Antibody substitutions at the surface of the chaperone NapD

The antibody covered a surface of the chaperone NapD built largely from β-strands and their adjoining loops, where aliphatic and aromatic side chains lay among charged, mostly acidic ones. All structures and outcomes described here were computed from models of the interface, and none was measured.

Target sequence: MPKNEVHISSLIVHCQPEQLQTVTAQISDIDGAEVYGDSPEGKLIVVLETATHGFITDTIDVINNLPHVLNTVMVYHQIEPEEIYTEHTELEPNTGNQQSQVEGEV

Starting antibody Fv: VH: EVQLVQSGAEVKKPGESLKISCKGSGYDSTGVFIAWVRQMPGKGLEWMGMILPEESIKRYSPSFQGQVTISADKSITTAYLQWSSLKASDTAMYYCARFRLGYGMGVDYWGQGTLVTVSS VL: DIVMTQTPLSSPVTLGQPASISCRSSQSLLGSRGKRRLSWLQQRPGQPPRLLIYKLSNRFSGVPDRFSGSGAGTDFTLKISRVEAEDVGVYYCMQNLGGLFTFGGGTKVEIK

Computed backbone of the complex, before any changes:
């Protein structure tokens, strides 16, 4: 069987500023979506965690069709393999013993 | 080398304003928040809020909403914590820390801290 | 708000012996798809905190394997298999479900 994947996408959702609370509530009801912050200009940062890439695009379409949503822009996308739940920083130069040493820094 | 470098210690009087800074370097700032954490003398850690400097998108802890202002300058990947009128109870160590969106690592790198002392 | 409750407040330990620190959340930290939003931090005397464990059980880079995290639902444990002198400090659990962060009250580990 293919290994399970987790798709993690970060979106900026623009909405009418006066509707921030309403849109936040609507997005928070979407399975796999979490709102991580907002701005007075009506921007929301939303993290999607889905099983497939197709669910990402479907979820973006749902968000774009919410009342008072103006547009949605993806700003980050990552696929995490099953092994993400194990220590994986040994190959990265960013260790946690000194702030000046950064194993795994991009 | 991920670094979060904070501004120096401050000694202030009640009623004065203050703005302290946290400059991030050594990483791609896309999707990366800078969080602010208070530690009162002899006490534990308290999350104050965080900001995504690229978009000035922020989230405050309910306990700190309206008490401080978090802001950023994206051109230098710097977050700020600001009081309009300091109180003696604001005396504390203030840390900034990095939170990478989508990585699930919690707050992985911390600044050295800024000691703020407010006394008359 | 999710409240994080740590026990004990202080854990005096003989060098080379294990230590176990508990953390309880007021609600489940499992999000969609079973995500676990629990981290452990260490703060040595006079130093900033540092990340030890993320996503419940994953050691951050440079953290010795004597540190391990476990738990389920609302009950979480940090274990130090063999305490060394450098392990003295205060340990905090932290949750970040939904982008809102809360810390436990801290557990001081000290050598007796």
């Amino acid at each position: 069987m293919p290994k399970n994947e987790v798709h993690i996408s970060s979106l900026i959702v623009h909405c009418q500023p006066e509707q921030l609370q309403t849109v936040t509530a609507q997005i928070s009801d979407i399975d796999g979506a979490e709102v991580y912050g907002d701005s007075p200009e009506g921007k929301l940062i939303v993290v999607l965690e889905t099983a497939t890439h197709g669910f990402i695009t479907d979820t973006i379409d749902v968000i774009n069709n919410l009342p008072h949503v103006l547009n949605t822009v993806m700003v980050y996308h990552q696929i995490e393999p099953e092994e993400i739940y194990t220590e994986h920083t040994e190959l990265e130069p960013n260790t946690g013993n000194q702030q000046s040493q950064v194993e795994g820094e991009v | 080398e991920v670094q979060l470098v904070q501004s120096g210690a401050e000694v202030k009087k009640p009623g004065e304003s203050l703005k302290i800074s946290c400059k991030g370097s050594g990483y791609d700032s896309t999707g990366v928040f800078i969080a602010w954490v208070r530690q009162m003398p002899g006490k534990g850690l308290e999350w104050m809020g965080m900001i995504l400097p690229e978009e000035s998108i922020k989230r405050y802890s309910p306990s700190f909403q309206g008490q401080v202002t978090i802001s950023a300058d994206k051109s230098i990947t710097t977050a700020y914590l600001q009081w309009s009128s300091l109180k003696a109870s604001d005396t504390a160590m203030y840390y900034c820390a990095r939170f990478r969106l989508g990585y699930g690592m919690g707050v992985d790198y911390w600044g050295q801290g800024t000691l703020v002392t407010v006394s008359s | 708000d999710i409240v994080m409750t740590q026990t004990p407040l202080s854990s005096p330990v003989t060098l080379g012996q294990p230590a176990s620190i508990s953390c309880r959340s007021s609600q489940s930290l499992l999000g969609s798809r079973g995500k676990r939003r629990l981290s452990w931090l260490q703060q040595r005397p006079g130093q900033p905190p540092r990340l030890l464990i993320y996503k419940l059980s994953n050691r951050f880079s440079g953290v010795p394997d004597r540190f391990s995290g476990s738990g389920a639902g609302t009950d979480f444990t940090l274990k130090i298999s063999r305490v060394e002198a450098e392990d003295v400090g205060v340990y905090y659990c932290m949750q970040n479900l939904g982008g809102l962060f809360t810390f436990g009250g801290g557990t001081k580990v000290e050598i007796k």

Residues marked heavy or light belong to the antibody, and all others belong to NapD. Numbering runs sequentially along each chain and follows no antibody scheme. Each step was made on the best design so far and compared with it.

Step 1. Asparagine went in place of light Arg37, a CDR-L1 residue that formed a salt bridge with Glu34 and a hydrogen bond to Tyr36. With this substitution, predicted affinity stayed about the same, and arginine was retained. The asparagine only grazed Tyr36, and heavy Tyr103 left Gln78 as the pose shifted. The contacts did not explain why these losses cost so little.

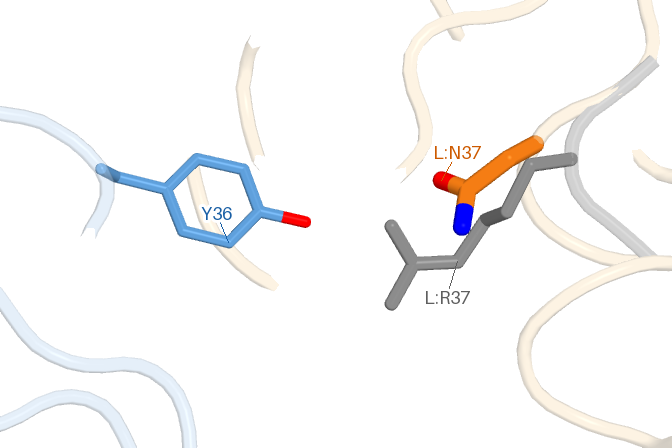
Asparagine (orange) in place of light Arg37 (gray), with NapD's Tyr36 in blue and the old binder superimposed on the new pose. Throughout, dashed lines are the polar contacts of just the one model drawn; only those that persist from model to model count as bonds in the text.

Step 2. Isoleucine was put in place of light Lys55, which reached from CDR-L2 to form a salt bridge with Glu80. According to the model, this likely had no effect on binding, and it was not kept. The isoleucine merely brushed Tyr85, while heavy Leu101 lost its contact with Ser10. The ion pair may have contributed little, as often happens when water competes for both charges.

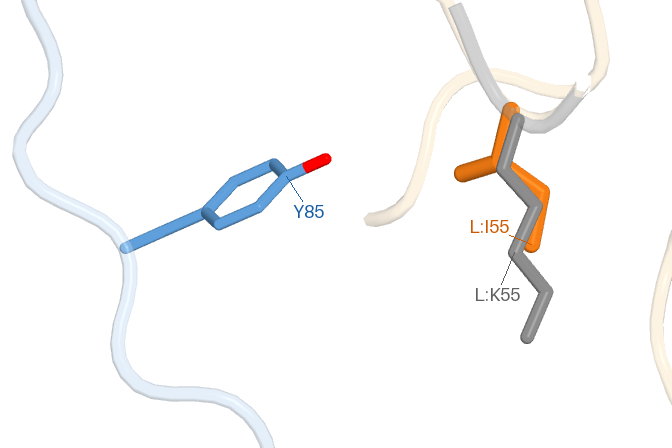
Isoleucine in place of light Lys55, with NapD's Tyr85.

Step 3. Lysine was tried in place of light Phe60, a CDR-L2 residue with no consistent contact with NapD. Given this change, the model expected essentially unaltered binding, so phenylalanine stayed. The lysine found no lasting partner either. Light Arg36 gained a salt bridge with Glu49, apparently without net benefit.

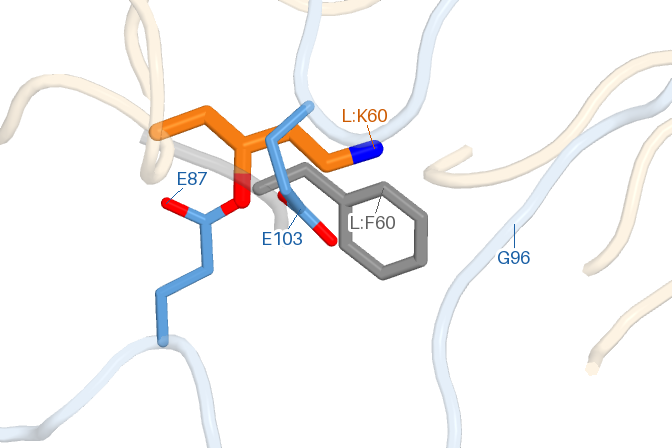
Lysine in place of light Phe60, with NapD's Glu87, Gly96 and Glu103.

Step 4. Asparagine went in place of heavy Arg98, which sat at the base of CDR-H3 without steadily touching the target. Computed affinity afterward was about unchanged, and the substitution was dropped. Asparagine also stayed off NapD. Heavy Tyr103 again lost Gln78, suggesting that this contact carried little weight.

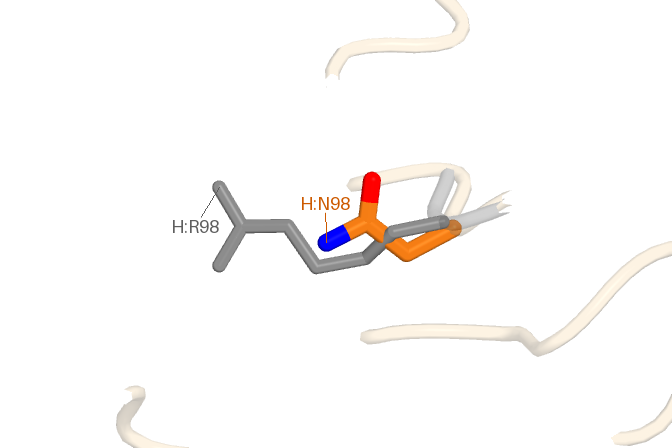
Asparagine in place of heavy Arg98, with no NapD residue nearby.

Step 5. Phenylalanine was put in place of light Lys35, a CDR-L1 residue that just reached Glu49. With the ring present, predicted affinity held level, and lysine remained. The phenylalanine lay against Ile8 and Glu49. Any gain from nonpolar packing may have been offset by removing a positive charge beside an acidic side chain.

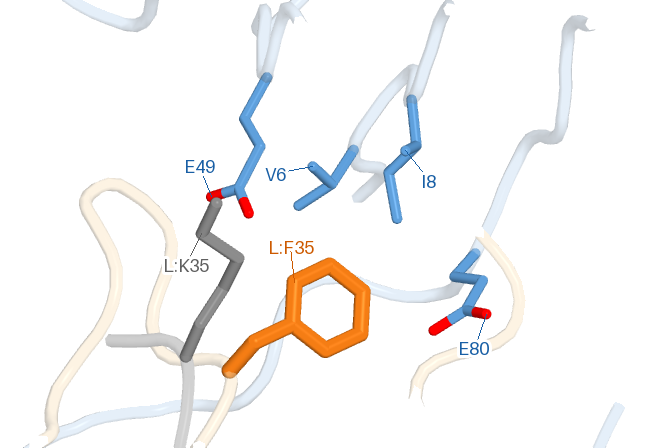
Phenylalanine in place of light Lys35, with NapD's Val6, Ile8, Glu49 and Glu80.

Step 6. Valine was tried in place of heavy Met105, a CDR-H3 residue lacking any persistent target contact. The model indicated little effect on binding, and the change was not carried forward. Valine did not engage NapD either, and the loop seemed to accommodate the shorter, branched side chain.

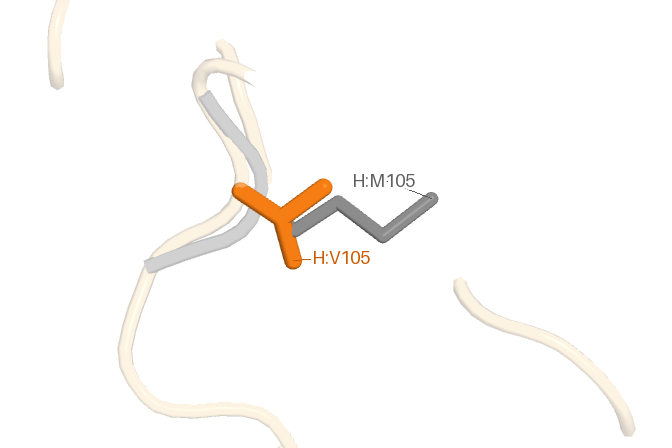
Valine in place of heavy Met105, with no NapD residue in view.

Step 7. Lysine went in place of heavy Tyr27 in CDR-H1, which had no regular partner on NapD. Given lysine here, expected binding was much as before, so tyrosine was retained. The new side chain also remained unpaired. Added positive charge alone appeared to do little, even against an acidic target.

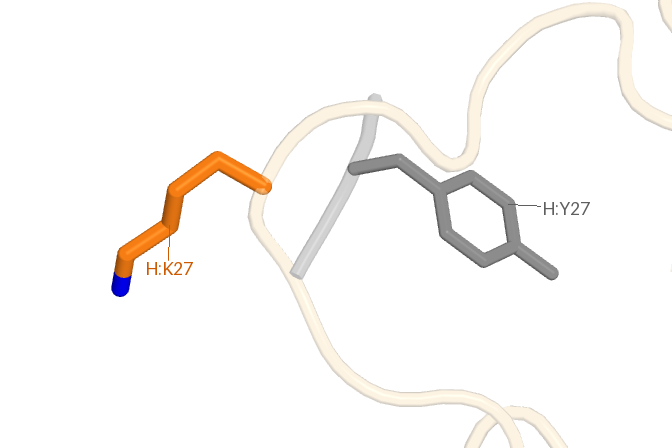
Lysine in place of heavy Tyr27, with no NapD residue nearby.

Step 8. Tyrosine was put in place of heavy Lys58, whose backbone in CDR-H2 was hydrogen-bonded to the backbone of Asp38. Predicted affinity after the substitution was improved, and this became the best design so far. Tyrosine preserved the main-chain bond and added packing against Pro40, although heavy Tyr103 lost Gln78. Aromatic rings sit well against proline, and this extra contact beside an existing anchor probably accounted for the gain.

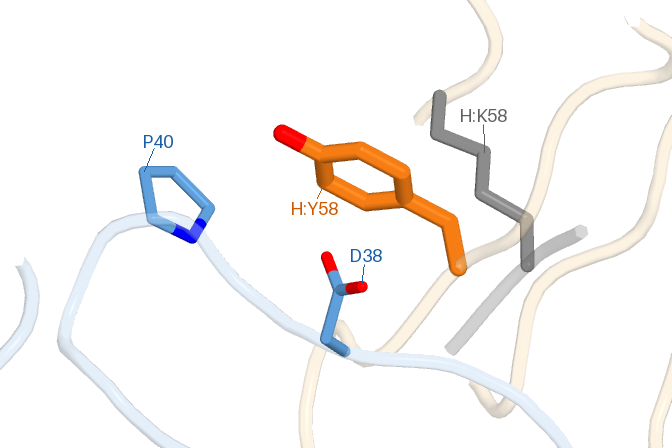
Tyrosine in place of heavy Lys58, with NapD's Asp38 and Pro40.

Step 9. Histidine was tried in place of heavy Tyr109, at the end of CDR-H3 and without a stable target contact. With histidine, computed affinity hardly moved, and the substitution was set aside. The position remained outside the interface. Heavy Tyr103 regained Gln78, a contact that again seemed to matter little.

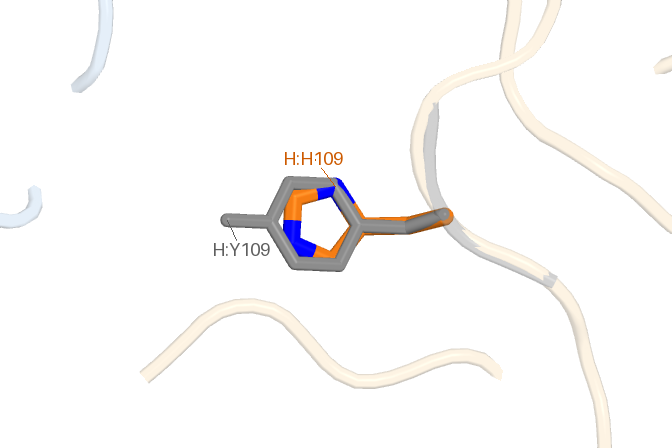
Histidine in place of heavy Tyr109, with no NapD residue in view.

Step 10. Proline went in place of heavy Tyr103, a CDR-H3 residue that now rested against Ile8. By the model's account, binding was likely unaffected, and tyrosine stayed. Proline made only glancing contacts with Tyr76, Gln78 and Glu80, while heavy Thr30 settled against Val75. Either the aromatic ring was dispensable or the shifted pose compensated for its loss.

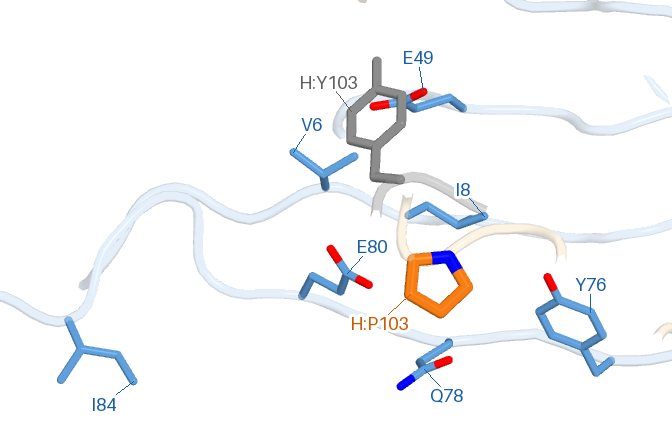
Proline in place of heavy Tyr103, with NapD residues including Ile8, Tyr76, Gln78 and Glu80.

Step 11. Alanine was put in place of heavy Gly106, a CDR-H3 residue with no sustained contact with NapD. Given the added methyl group, the model expected improved binding, and the substitution joined heavy Tyr58 in the best design so far. Alanine itself stayed off the target. Elsewhere, heavy Tyr103 gained a backbone hydrogen bond to Glu80 and light Asn58 a hydrogen bond to Glu83, while heavy Leu101 left Tyr36 and Ile45. Alanine allows fewer backbone conformations than glycine, so it may have acted indirectly by favoring a better loop shape.

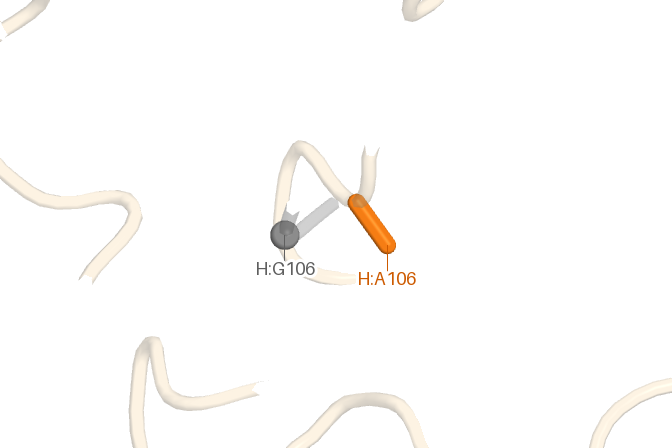
Alanine in place of heavy Gly106, with no NapD residue nearby.

Step 12. Lysine was tried in place of heavy Leu101, which now packed from CDR-H3 against Val47 and Tyr76. Predicted affinity afterward was greatly reduced, and leucine was retained. Lysine kept Tyr76 but lost Val47. Light Arg33 came against Gly32 and light Arg36 formed a salt bridge with Glu49, without making up the difference. The likely cost was lost hydrophobic packing, together with a charge placed where water could not readily solvate it.

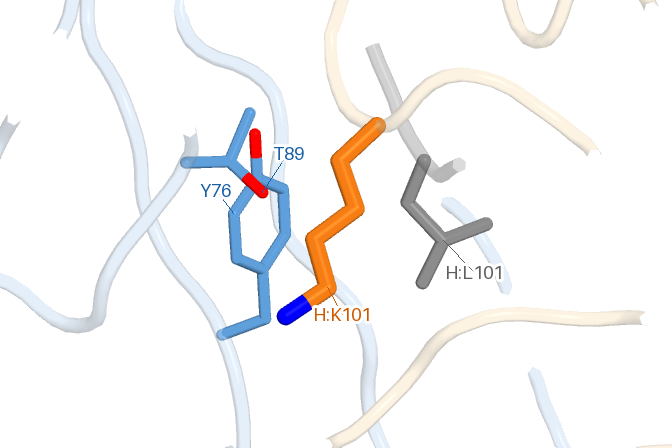
Lysine in place of heavy Leu101, with NapD's Tyr76 and Thr89.

Step 13. Histidine went in place of light Lys55, whose salt bridge was by now with Glu83. With this change, modelled affinity stayed about level, so lysine remained. Histidine only skimmed Glu80 and Glu83. Heavy Ile57 picked up Ile12, heavy Leu101 gained packing with Tyr36 and a backbone hydrogen bond to Tyr76, and heavy Phe33 lost Tyr36. As with isoleucine earlier, a salt bridge from this position appeared optional.

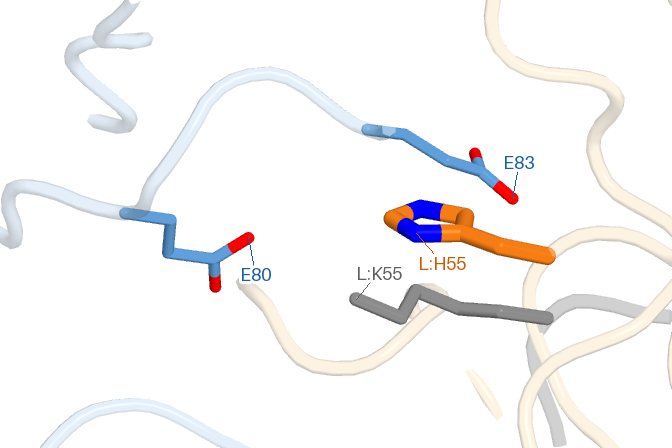
Histidine in place of light Lys55, with NapD's Glu80 and Glu83.

Step 14. Arginine was put in place of light Gly98 in CDR-L3, which made a backbone hydrogen bond to Glu34. The model suggested no real effect on binding, and glycine was kept. Arginine lay against Glu34 with neither that bond nor a salt bridge, and light Lys55 added packing against Glu83. The exchange of a hydrogen bond for packing was probably about even.

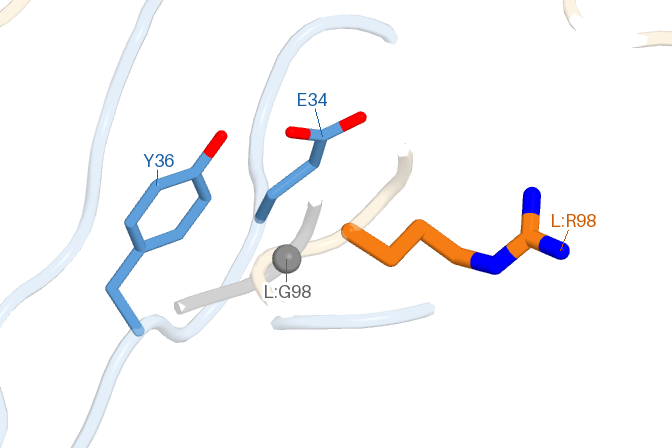
Arginine in place of light Gly98, with NapD's Glu34 and Tyr36.

Step 15. Glycine was tried in place of light Leu56, a CDR-L2 residue with no dependable target contact. Given the loss of the side chain, expected binding was nonetheless about the same, and the change was dropped. Glycine made no lasting contact either, so in this pose there was presumably little to lose.

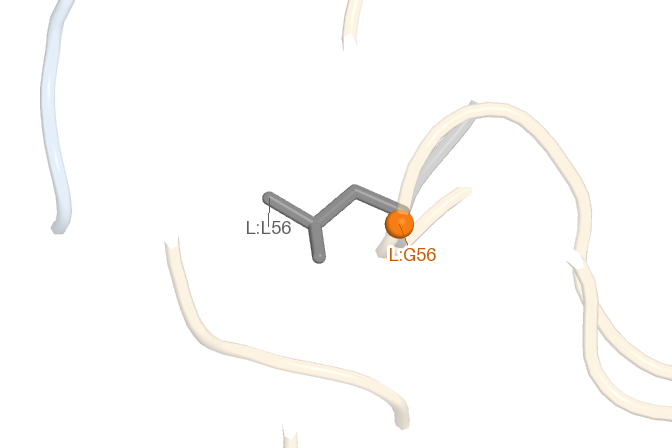
Glycine in place of light Leu56, with no NapD residue in view.

Step 16. Proline went in place of heavy Ile57, a CDR-H2 residue nestled against Gly37, Asp38, Lys43 and Ile45. Computed affinity afterward was essentially unchanged, and isoleucine stayed. Proline held on to Asp38 and Ile45 but gave up Gly37 and Lys43. Its compact, nonpolar ring may have preserved the packing that mattered most.

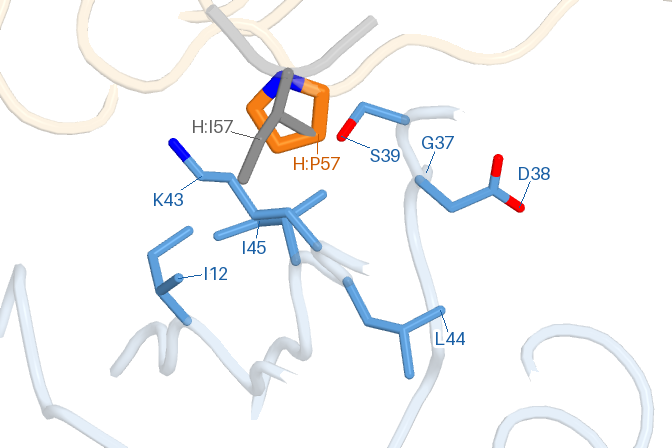
Proline in place of heavy Ile57, with NapD residues including Gly37, Asp38, Lys43 and Ile45.

Step 17. Asparagine was again put in place of light Arg37, which now formed salt bridges with both Glu34 and Glu49 as well as its hydrogen bond to Tyr36. With the substitution in this background, predicted affinity fell, and arginine was retained. The short, neutral asparagine had no steady hold on NapD. The same change had been tolerated in step 1, so the arginine had probably become more valuable once it also reached Glu49.

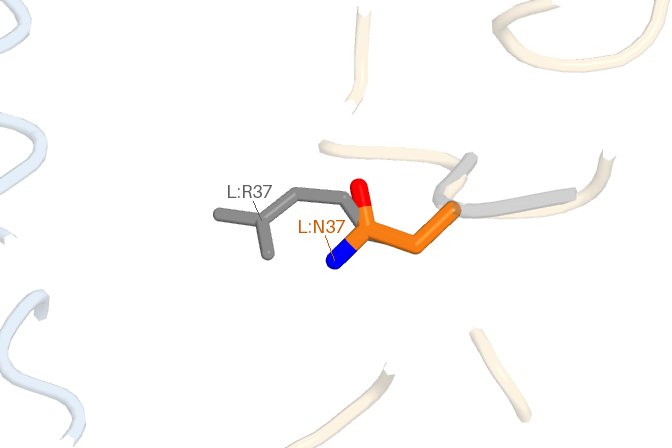
Asparagine in place of light Arg37, with no NapD residue close enough to draw.

Step 18. Histidine was tried in place of heavy Leu52, a CDR-H2 residue that leaned on Ile45. Predicted affinity after the change was improved, making this the best design so far. Histidine still packed against Ile45, and in the shifted pose light Ser61 gained packing and a hydrogen bond with Glu103. The flat ring may have let the antibody seat differently, but its local contacts did not explain the gain.

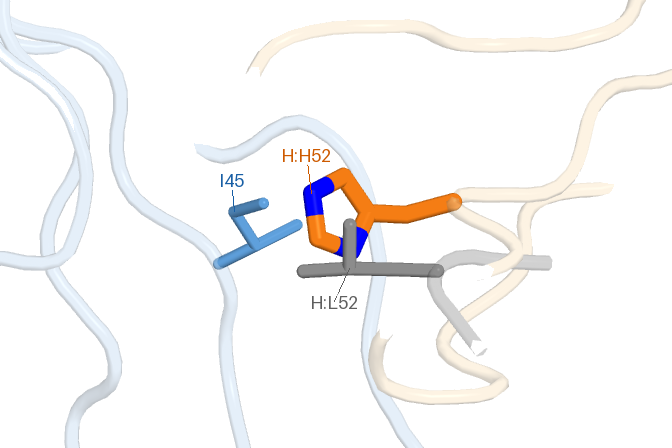
Histidine in place of heavy Leu52, with NapD's Ile45.

The best design overall carried histidine in place of heavy Leu52, tyrosine in place of heavy Lys58 and alanine in place of heavy Gly106. Its predicted binding was far better than that of the starting antibody, and its interface was modelled with confidence.

Final antibody Fv: VH: EVQLVQSGAEVKKPGESLKISCKGSGYDSTGVFIAWVRQMPGKGLEWMGMIHPEESIYRYSPSFQGQVTISADKSITTAYLQWSSLKASDTAMYYCARFRLGYGMAVDYWGQGTLVTVSS VL: DIVMTQTPLSSPVTLGQPASISCRSSQSLLGSRGKRRLSWLQQRPGQPPRLLIYKLSNRFSGVPDRFSGSGAGTDFTLKISRVEAEDVGVYYCMQNLGGLFTFGGGTKVEIK

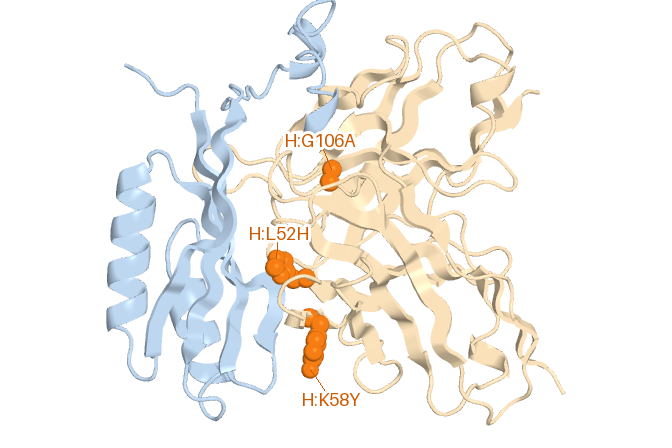
The whole final complex, with NapD in pale blue, the antibody in pale orange and the side chains that differ from the start as orange spheres.

The predictions favored a binder that covered NapD's strand surface with nonpolar and aromatic side chains. Heavy Phe33, heavy Met50 and heavy Phe99 met Tyr36, while heavy Leu101 lay against Val47 and Tyr76, where a hydrophobic residue was strongly preferred to lysine. In CDR-H2, the favored arrangement was histidine at heavy 52 and a nonpolar residue at heavy 57 over Ile45, with an aromatic ring at heavy 58 against Pro40 beside the backbone bond to Asp38. In CDR-H3, alanine was preferred to glycine at heavy 106, perhaps for its effect on loop shape.

Among the charged positions, the predictions favored arginine at light 37 when it could span Glu34 and Glu49. Heavy Glu55 paired with Lys43 but was never varied, and the charges at light 35 and light 55 were replaceable where tested. The changes to avoid were a positive charge at heavy 101 and a short, neutral side chain at light 37 once both glutamates were engaged. Since the pose shifted at every step, each predicted preference was best read in the context of the design in which it was tested.